Target, the YCII-related domain-containing protein from Lactococcus allomyrinae: MLRFCFEQDWSGLSAPDSIFERKTMITILLYTIGENVTREQIMSVFPRHKAWVDQFVDEQKIMGIGTFADPLKDGAMGLFPNMELAEEFVARDPFVKEGIVTKVKLKEWAGQFFTSIVR
Starting binder, a nanobody: QVQLVESGGGSAQPGGSLRLSCAVSGSKFIVYQPGWFRQAPGKQRELVARITNAGGEANYADSVKGRFTISRDNGWNTVYLQSNSLKPEDSAVYYCNVFILRSGDKDFEMYWGQGTQVTVSS

Residues are numbered straight along each chain, so the binder's numbers are not those of an antibody scheme. The site on the target has two parts. One is helical and runs from about Met83 to Glu98, with Glu87, Arg92 and Lys97 supplying charge. The other is the strand from Thr102 to Leu106, reached through a short loop at Gly99. The binder's first two loops face mainly the helical part. Its third loop lies along the strand and trades backbone hydrogen bonds with Thr102, Val104 and Leu106. No binder described here has been made or tested: structures and binding effects alike are computed, and real binding remains unknown. Each trial starts from the parent sequence, which changes only when a variant is predicted to be better.

Q: Is the variant with glutamine in place of Met110 worse at binding than the parent sequence?

A: Yes, much worse, by prediction. Met110 is in the binder's third loop, where its side chain packs against the target's Thr102 and its backbone hydrogen-bonds to the same residue. With Gln110 the model no longer settles on a reliable placement, so no new contacts can be read. A likely reason is that glutamine is polar where methionine offered a greasy surface. The parent sequence stays as it is.

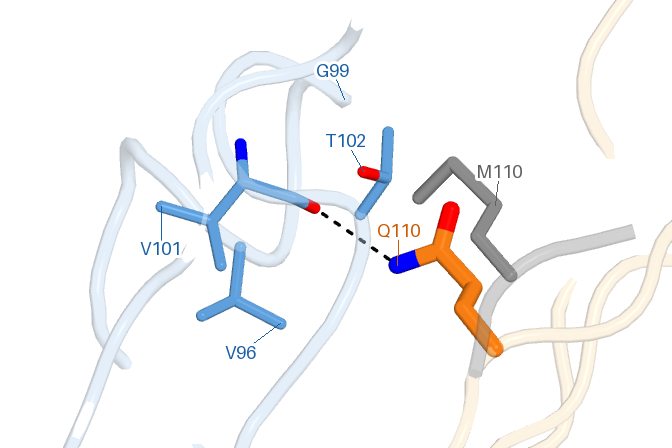
Glutamine in place of Met110, with the old side chain in gray, the new one in orange and target residues Val96, Gly99, Val101 and Thr102 in blue. Each close-up shows one of several predicted models, with close polar atoms joined by dashes; the text counts only contacts that most of the models share.

Q: My supervisor asked me to check this, so I would be grateful for your help: is the version with aspartate in place of Gln33, threonine in place of Glu57, proline in place of Phe99 and valine in place of Met110 a better binder than the parent sequence?

A: No, it's predicted to be a much poorer one. In the parent, Gln33's side chain hydrogen-bonds to the backbone of the target's Ala91, Glu57 forms a salt bridge with Arg92, Phe99 packs on Val96 and Thr102, and Met110 covers Thr102. The variant has no dependable modelled placement. Threonine has no charge to pair with Arg92, which may contribute, but four swaps at once cannot be told apart. The parent sequence is kept.

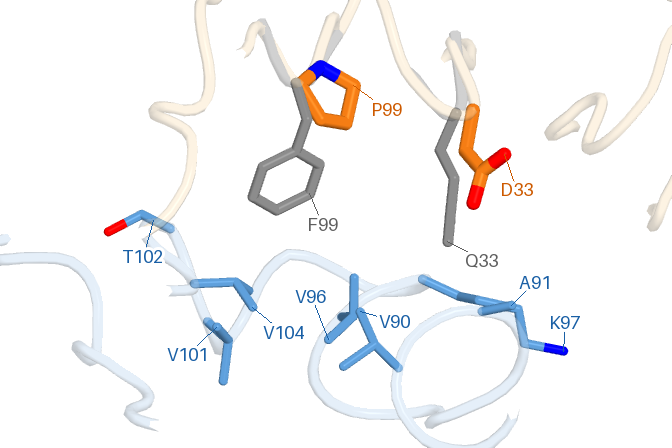
Proline in place of Phe99 and aspartate in place of Gln33, laid onto the earlier design's pose, with target residues including Ala91, Val96 and Thr102.

Q: Kindly let me know what you would expect asparagine in place of Tyr32, isoleucine in place of Gln33, valine in place of Arg50 and leucine in place of Phe108 to do to the strength of binding, if anything.

A: Probably weaken it, and by a lot. Tyr32 only grazes the target's helix near Val90, but the other three do more. Gln33 and Arg50 use their side chains to hydrogen-bond to the target's backbone, at Ala91 and Lys97, and Phe108 packs on Val104. The variant's pose is too uncertain to read. Isoleucine and valine cannot make side-chain hydrogen bonds, a plausible part of the loss, though the trial cannot isolate it. The parent sequence is unchanged.

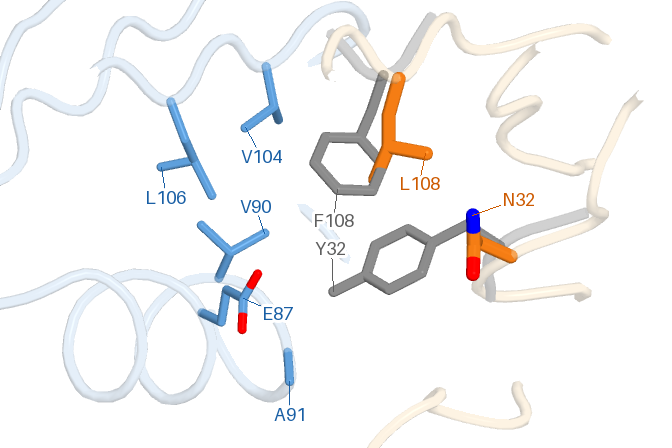
Leucine in place of Phe108 and asparagine in place of Tyr32, laid onto the earlier design's pose, with target residues Glu87, Val90, Ala91, Val104 and Leu106.

Q: I would be grateful to learn whether the variant with histidine in place of Tyr32, glycine in place of Arg50, glutamate in place of Lys106 and proline in place of Phe108 is expected to keep, gain or lose binding to the target.

A: Likely to lose binding, by a large margin. Lys106 matters to the parent's interface: it forms a salt bridge with the target's Glu87, packs on Met83 and Leu106, and shares a backbone hydrogen bond with Leu106. Arg50 holds Lys97, and Phe108 sits on Val104. None of this can be traced in the variant, whose placement is unreliable. Glutamate at 106 would bring a negative charge towards Glu87, which may hurt, but the other swaps could matter as much. The parent sequence stands.

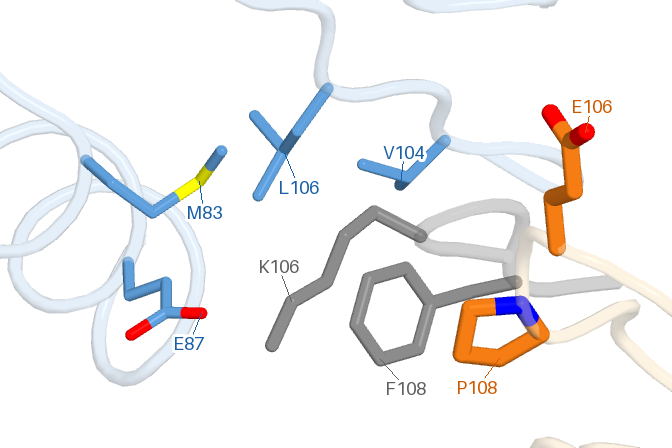
Proline in place of Phe108 and glutamate in place of Lys106, laid onto the earlier design's pose, with target residues Met83, Glu87, Val104 and Leu106.

Q: Do asparagine in place of Thr52, lysine in place of Glu57, serine in place of Asp107 and alanine in place of Glu109 improve binding to the target?

A: No, they are predicted to make binding much worse. Thr52 packs on the target's Lys97, Glu57 pairs with Arg92, and Asp107 and Glu109 lie against Lys105 and Lys103. The model gives no trustworthy pose for the variant. The swaps strip negative charge from a binder surface that faces basic residues, and Lys57 even puts like charge near Arg92. That is a reasonable suspect for the group, not for any one swap. The parent sequence carries on.

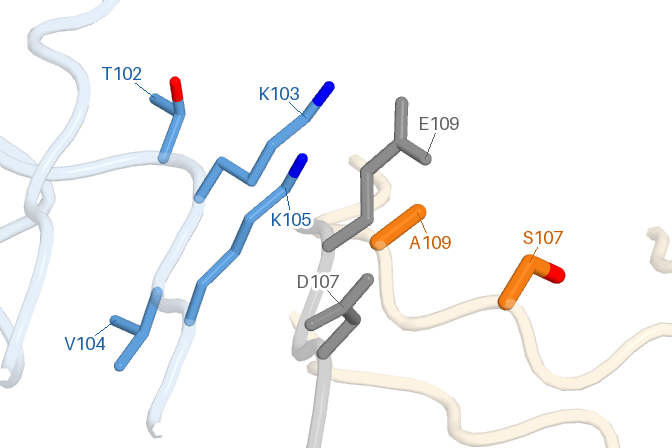
Serine in place of Asp107 and alanine in place of Glu109, laid onto the earlier design's pose, with target residues Thr102, Lys103, Val104 and Lys105.

Q: Is the binding of the binder to the target lower or higher after tyrosine takes the place of Lys106?

A: Lower, according to the prediction, though the drop is not among the large ones. Tyr106 still packs on the target's Met83 and Leu106, and the backbone hydrogen bond with Leu106 survives. What disappears is the salt bridge with Glu87. Tyrosine carries no positive charge to answer that glutamate, which probably accounts for the loss. Lys106 remains in the parent sequence.

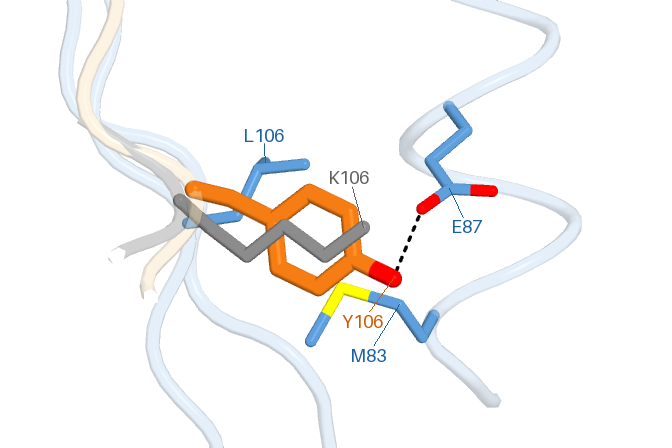
Tyrosine in place of Lys106, with target residues Met83, Glu87 and Leu106.

Q: Is the variant with tyrosine in place of Phe108 worse at binding than the parent sequence?

A: No, it's predicted to be better. Phe108 packs on the target's Val104 and shares a backbone hydrogen bond with it, and Tyr108 does both as well. The swap keeps the aromatic ring and adds a polar hydroxyl, but the listed contacts at this position don't show where the gain comes from. Tyr108 joins the parent sequence.

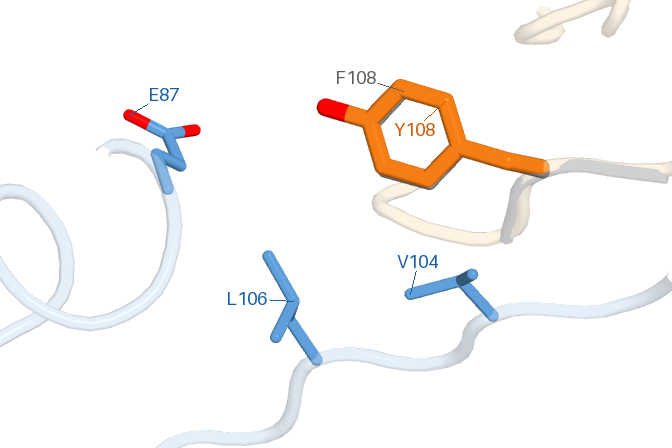
Tyrosine in place of Phe108, with target residues Glu87, Val104 and Leu106.

Q: My supervisor asked me to check this, so I would be grateful for your help: now that the parent carries Tyr108, is the version with glutamine in place of Met110 a better binder than the parent sequence?

A: No, it's predicted to be a far poorer binder. In this parent Met110 packs on the target's Gly99 as well as Thr102, and keeps its backbone hydrogen bond to Thr102. With Gln110 the modelled placement again becomes unreliable. The polar side chain seems as ill suited here as before. The parent sequence keeps Met110.

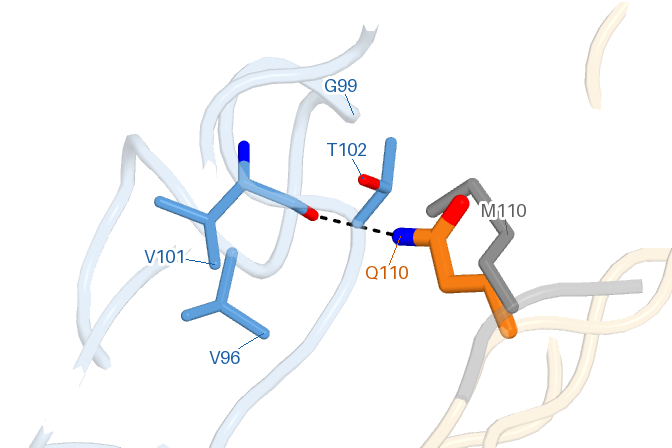
Glutamine in place of Met110 in the parent with Tyr108, with target residues Val96, Gly99, Val101 and Thr102.

Q: Kindly let me know what you would expect glutamine in place of Tyr108 to do to the strength of binding, if anything.

A: Probably weaken it, severely. Gln108 keeps the backbone hydrogen bond with the target's Val104 but no longer packs on it, plausibly because it has no aromatic ring. Losses appear elsewhere too: Gln33's hydrogen bond to the backbone of Ala91, Lys106's backbone bond with Leu106, and Glu109's packing on Lys103. A new salt bridge between the binder's Asp107 and the target's Lys107 does not make up for them in the prediction. Tyr108 stays in the parent sequence.

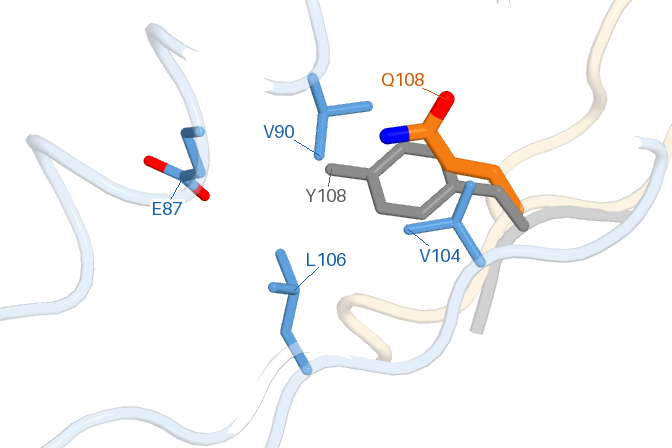
Glutamine in place of Tyr108, with target residues Glu87, Val90, Val104 and Leu106.

Q: I would be grateful to learn whether the variant with leucine in place of Thr52, valine in place of Ala54, glutamate in place of Asp107 and isoleucine in place of Glu109 is expected to keep, gain or lose binding to the target.

A: Likely to gain binding. Leu52 packs on the target's Arg92 as well as Lys97, where Thr52 reached only Lys97. Val54 gives up the contact Ala54 had with Arg92. Glu107 moves from Lys105 to Lys103 and forms a salt bridge there, while Ile109 still packs on Lys103, as Glu109 did. Leucine's larger nonpolar side chain may help, but the gain belongs to the set, and no single swap can claim it. All four enter the parent sequence.

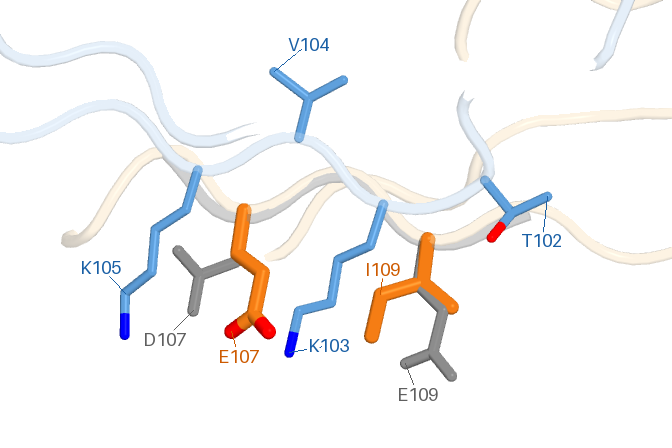
Glutamate in place of Asp107 and isoleucine in place of Glu109, with target residues Thr102, Lys103, Val104 and Lys105.

Q: Does histidine in place of Met110 improve binding to the target?

A: No, it is predicted to make binding much worse. Met110 packs on the target's Gly99 and Thr102 and holds Thr102 through its backbone. With His110 the model cannot place the binder dependably. Histidine has a ring, but a polar one, and it may fit poorly where methionine's flexible, nonpolar chain sits. The parent sequence is unchanged.

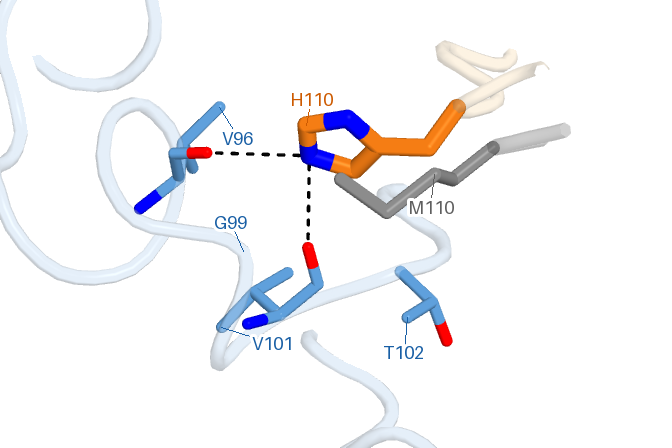
Histidine in place of Met110, with target residues Val96, Gly99, Val101 and Thr102.

Q: Is the binding of the binder to the target lower or higher after glutamine takes the place of Met110 in this newer parent, with Leu52, Val54, Glu107 and Ile109 present?

A: Much lower, by prediction. This time the contacts can be read: Gln110 keeps the backbone hydrogen bond with the target's Thr102 and still packs on it, but loses Gly99. That is a small change for so large a drop, so the contacts explain it only in part. Glutamine's polarity remains the likeliest problem. Met110 is retained in the parent sequence.

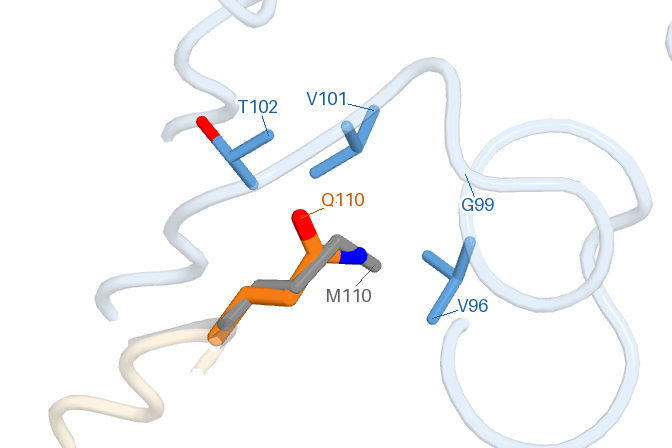
Glutamine in place of Met110 in the newer parent, with target residues Val96, Gly99, Val101 and Thr102.

Q: Is the variant with serine in place of Tyr32 worse at binding than the parent sequence?

A: Yes, predicted worse, though not drastically. Tyr32, in the first loop, makes only faint contact with the target's Val90 and Ala91, and Ser32 makes none that lasts. The neighbouring Gln33 also loses its hydrogen bond to the backbone of Ala91. Serine is much smaller than tyrosine, so it may leave this edge of the interface less well filled. Tyr32 stays in the parent sequence.

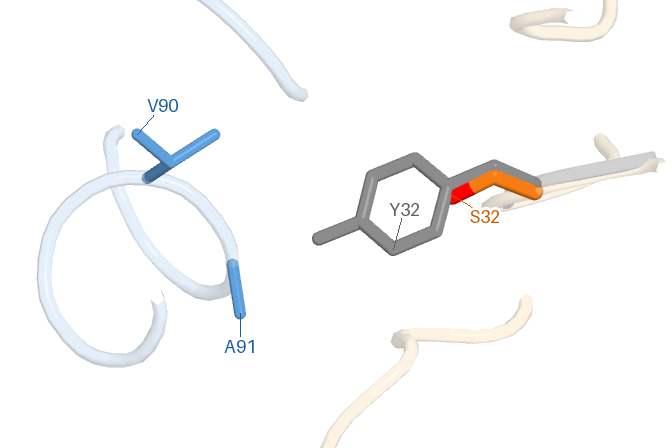
Serine in place of Tyr32, with target residues Val90 and Ala91.

Q: My supervisor asked me to check this, so I would be grateful for your help: is the version with arginine in place of Tyr32, serine in place of Arg50, methionine in place of Leu52 and arginine in place of Lys106 a better binder than the parent sequence?

A: No, it's predicted to be a much poorer binder, and it sits differently on the target. Arg32 gains salt bridges with the target's Glu84 and Glu87 and packs on Met83. Ser50 and Met52, however, have no steady contact, and Arg106 merely brushes Lys107 instead of pairing with Glu87. Serine is too short to replace arginine's reach, a possible factor, but the shifted pose blurs the part played by each swap. The parent sequence holds.

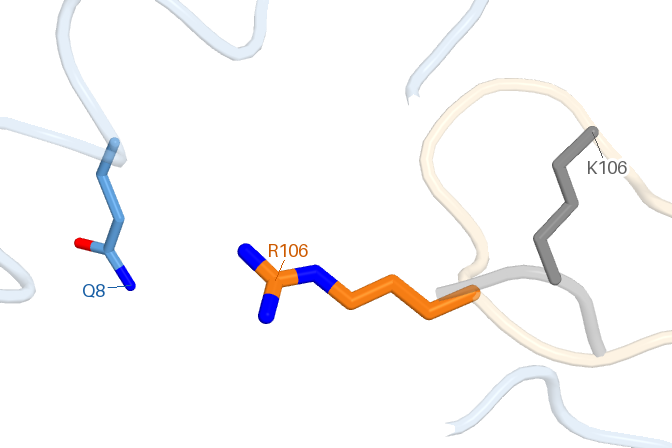
Arginine in place of Lys106, with the old binder laid onto the new pose and target residue Gln8 drawn.

Q: Kindly let me know what you would expect serine in place of Tyr32, aspartate in place of Leu52, lysine in place of Phe99 and leucine in place of Tyr108 to do to the strength of binding, if anything.

A: Probably weaken it, by a large amount. In the parent, Leu52 packs on the target's Arg92 and Lys97, Phe99 on Val96 and Thr102, and Tyr108 on Val104. The variant has no reliable modelled pose. Lysine at 99 would put a charge where an aromatic ring meets Val96, which may be costly, but the four swaps cannot be separated. The parent sequence is kept.

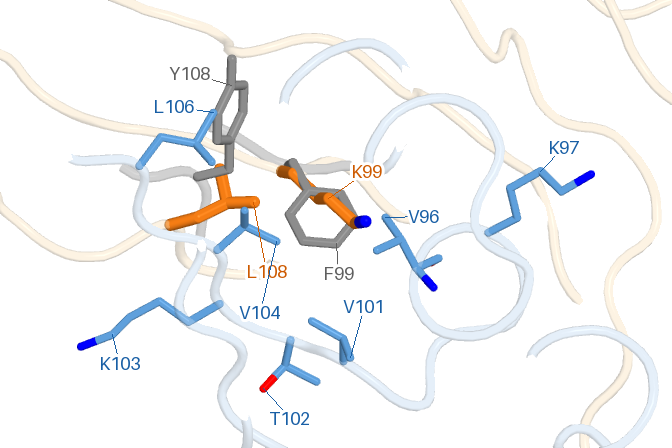
Leucine in place of Tyr108 and lysine in place of Phe99, laid onto the earlier design's pose, with target residues including Val96, Thr102 and Val104.

The overall best by prediction is therefore the parent carrying Leu52, Val54, Glu107, Tyr108 and Ile109, computed to be far better than the starting binder.

Final binder: QVQLVESGGGSAQPGGSLRLSCAVSGSKFIVYQPGWFRQAPGKQRELVARILNVGGEANYADSVKGRFTISRDNGWNTVYLQSNSLKPEDSAVYYCNVFILRSGDKEYIMYWGQGTQVTVSS

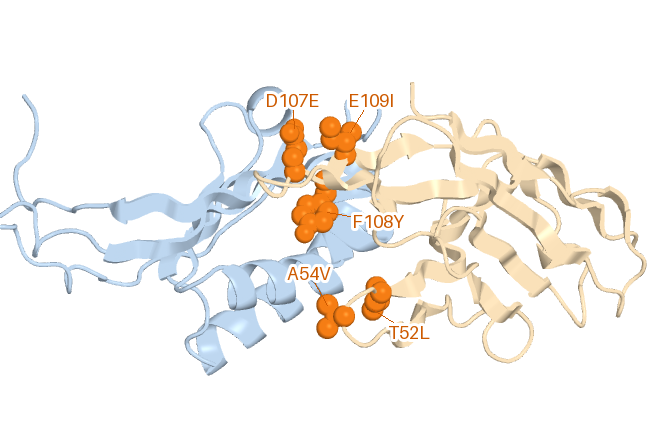
The whole final complex, with the target in pale blue, the binder in pale orange and the side chains that differ from the start as orange spheres.

What does this target want from a binder? Along its strand, the predictions favor a third loop that keeps its backbone hydrogen bonds to Thr102, Val104 and Leu106 and puts a suitable side chain at each step. Position 110 wants methionine: glutamine fails in every parent tried and histidine fails too, while valine was tested only among other swaps. Position 108 wants an aromatic residue, tyrosine over phenylalanine; glutamine is clearly poor, and leucine and proline appear only in failed groups. Position 106 wants lysine, whose charge answers Glu87.

Towards the helical part, the predictions favor keeping Tyr32, at least over serine. Gln33, Arg50, Glu57 and Phe99 make sensible contacts, and every group that altered them did badly, but none was tested alone. Leu52, Glu107 and Ile109 suit the basic stretch around Arg92, Lys97 and Lys103, with credit shared among them and Val54. Above all, avoid polar side chains at 110 and the loss of the aromatic ring at 108, and be wary of removing the positive charge at 106. A backbone hydrogen bond that survives a swap does not guarantee that predicted binding survives with it.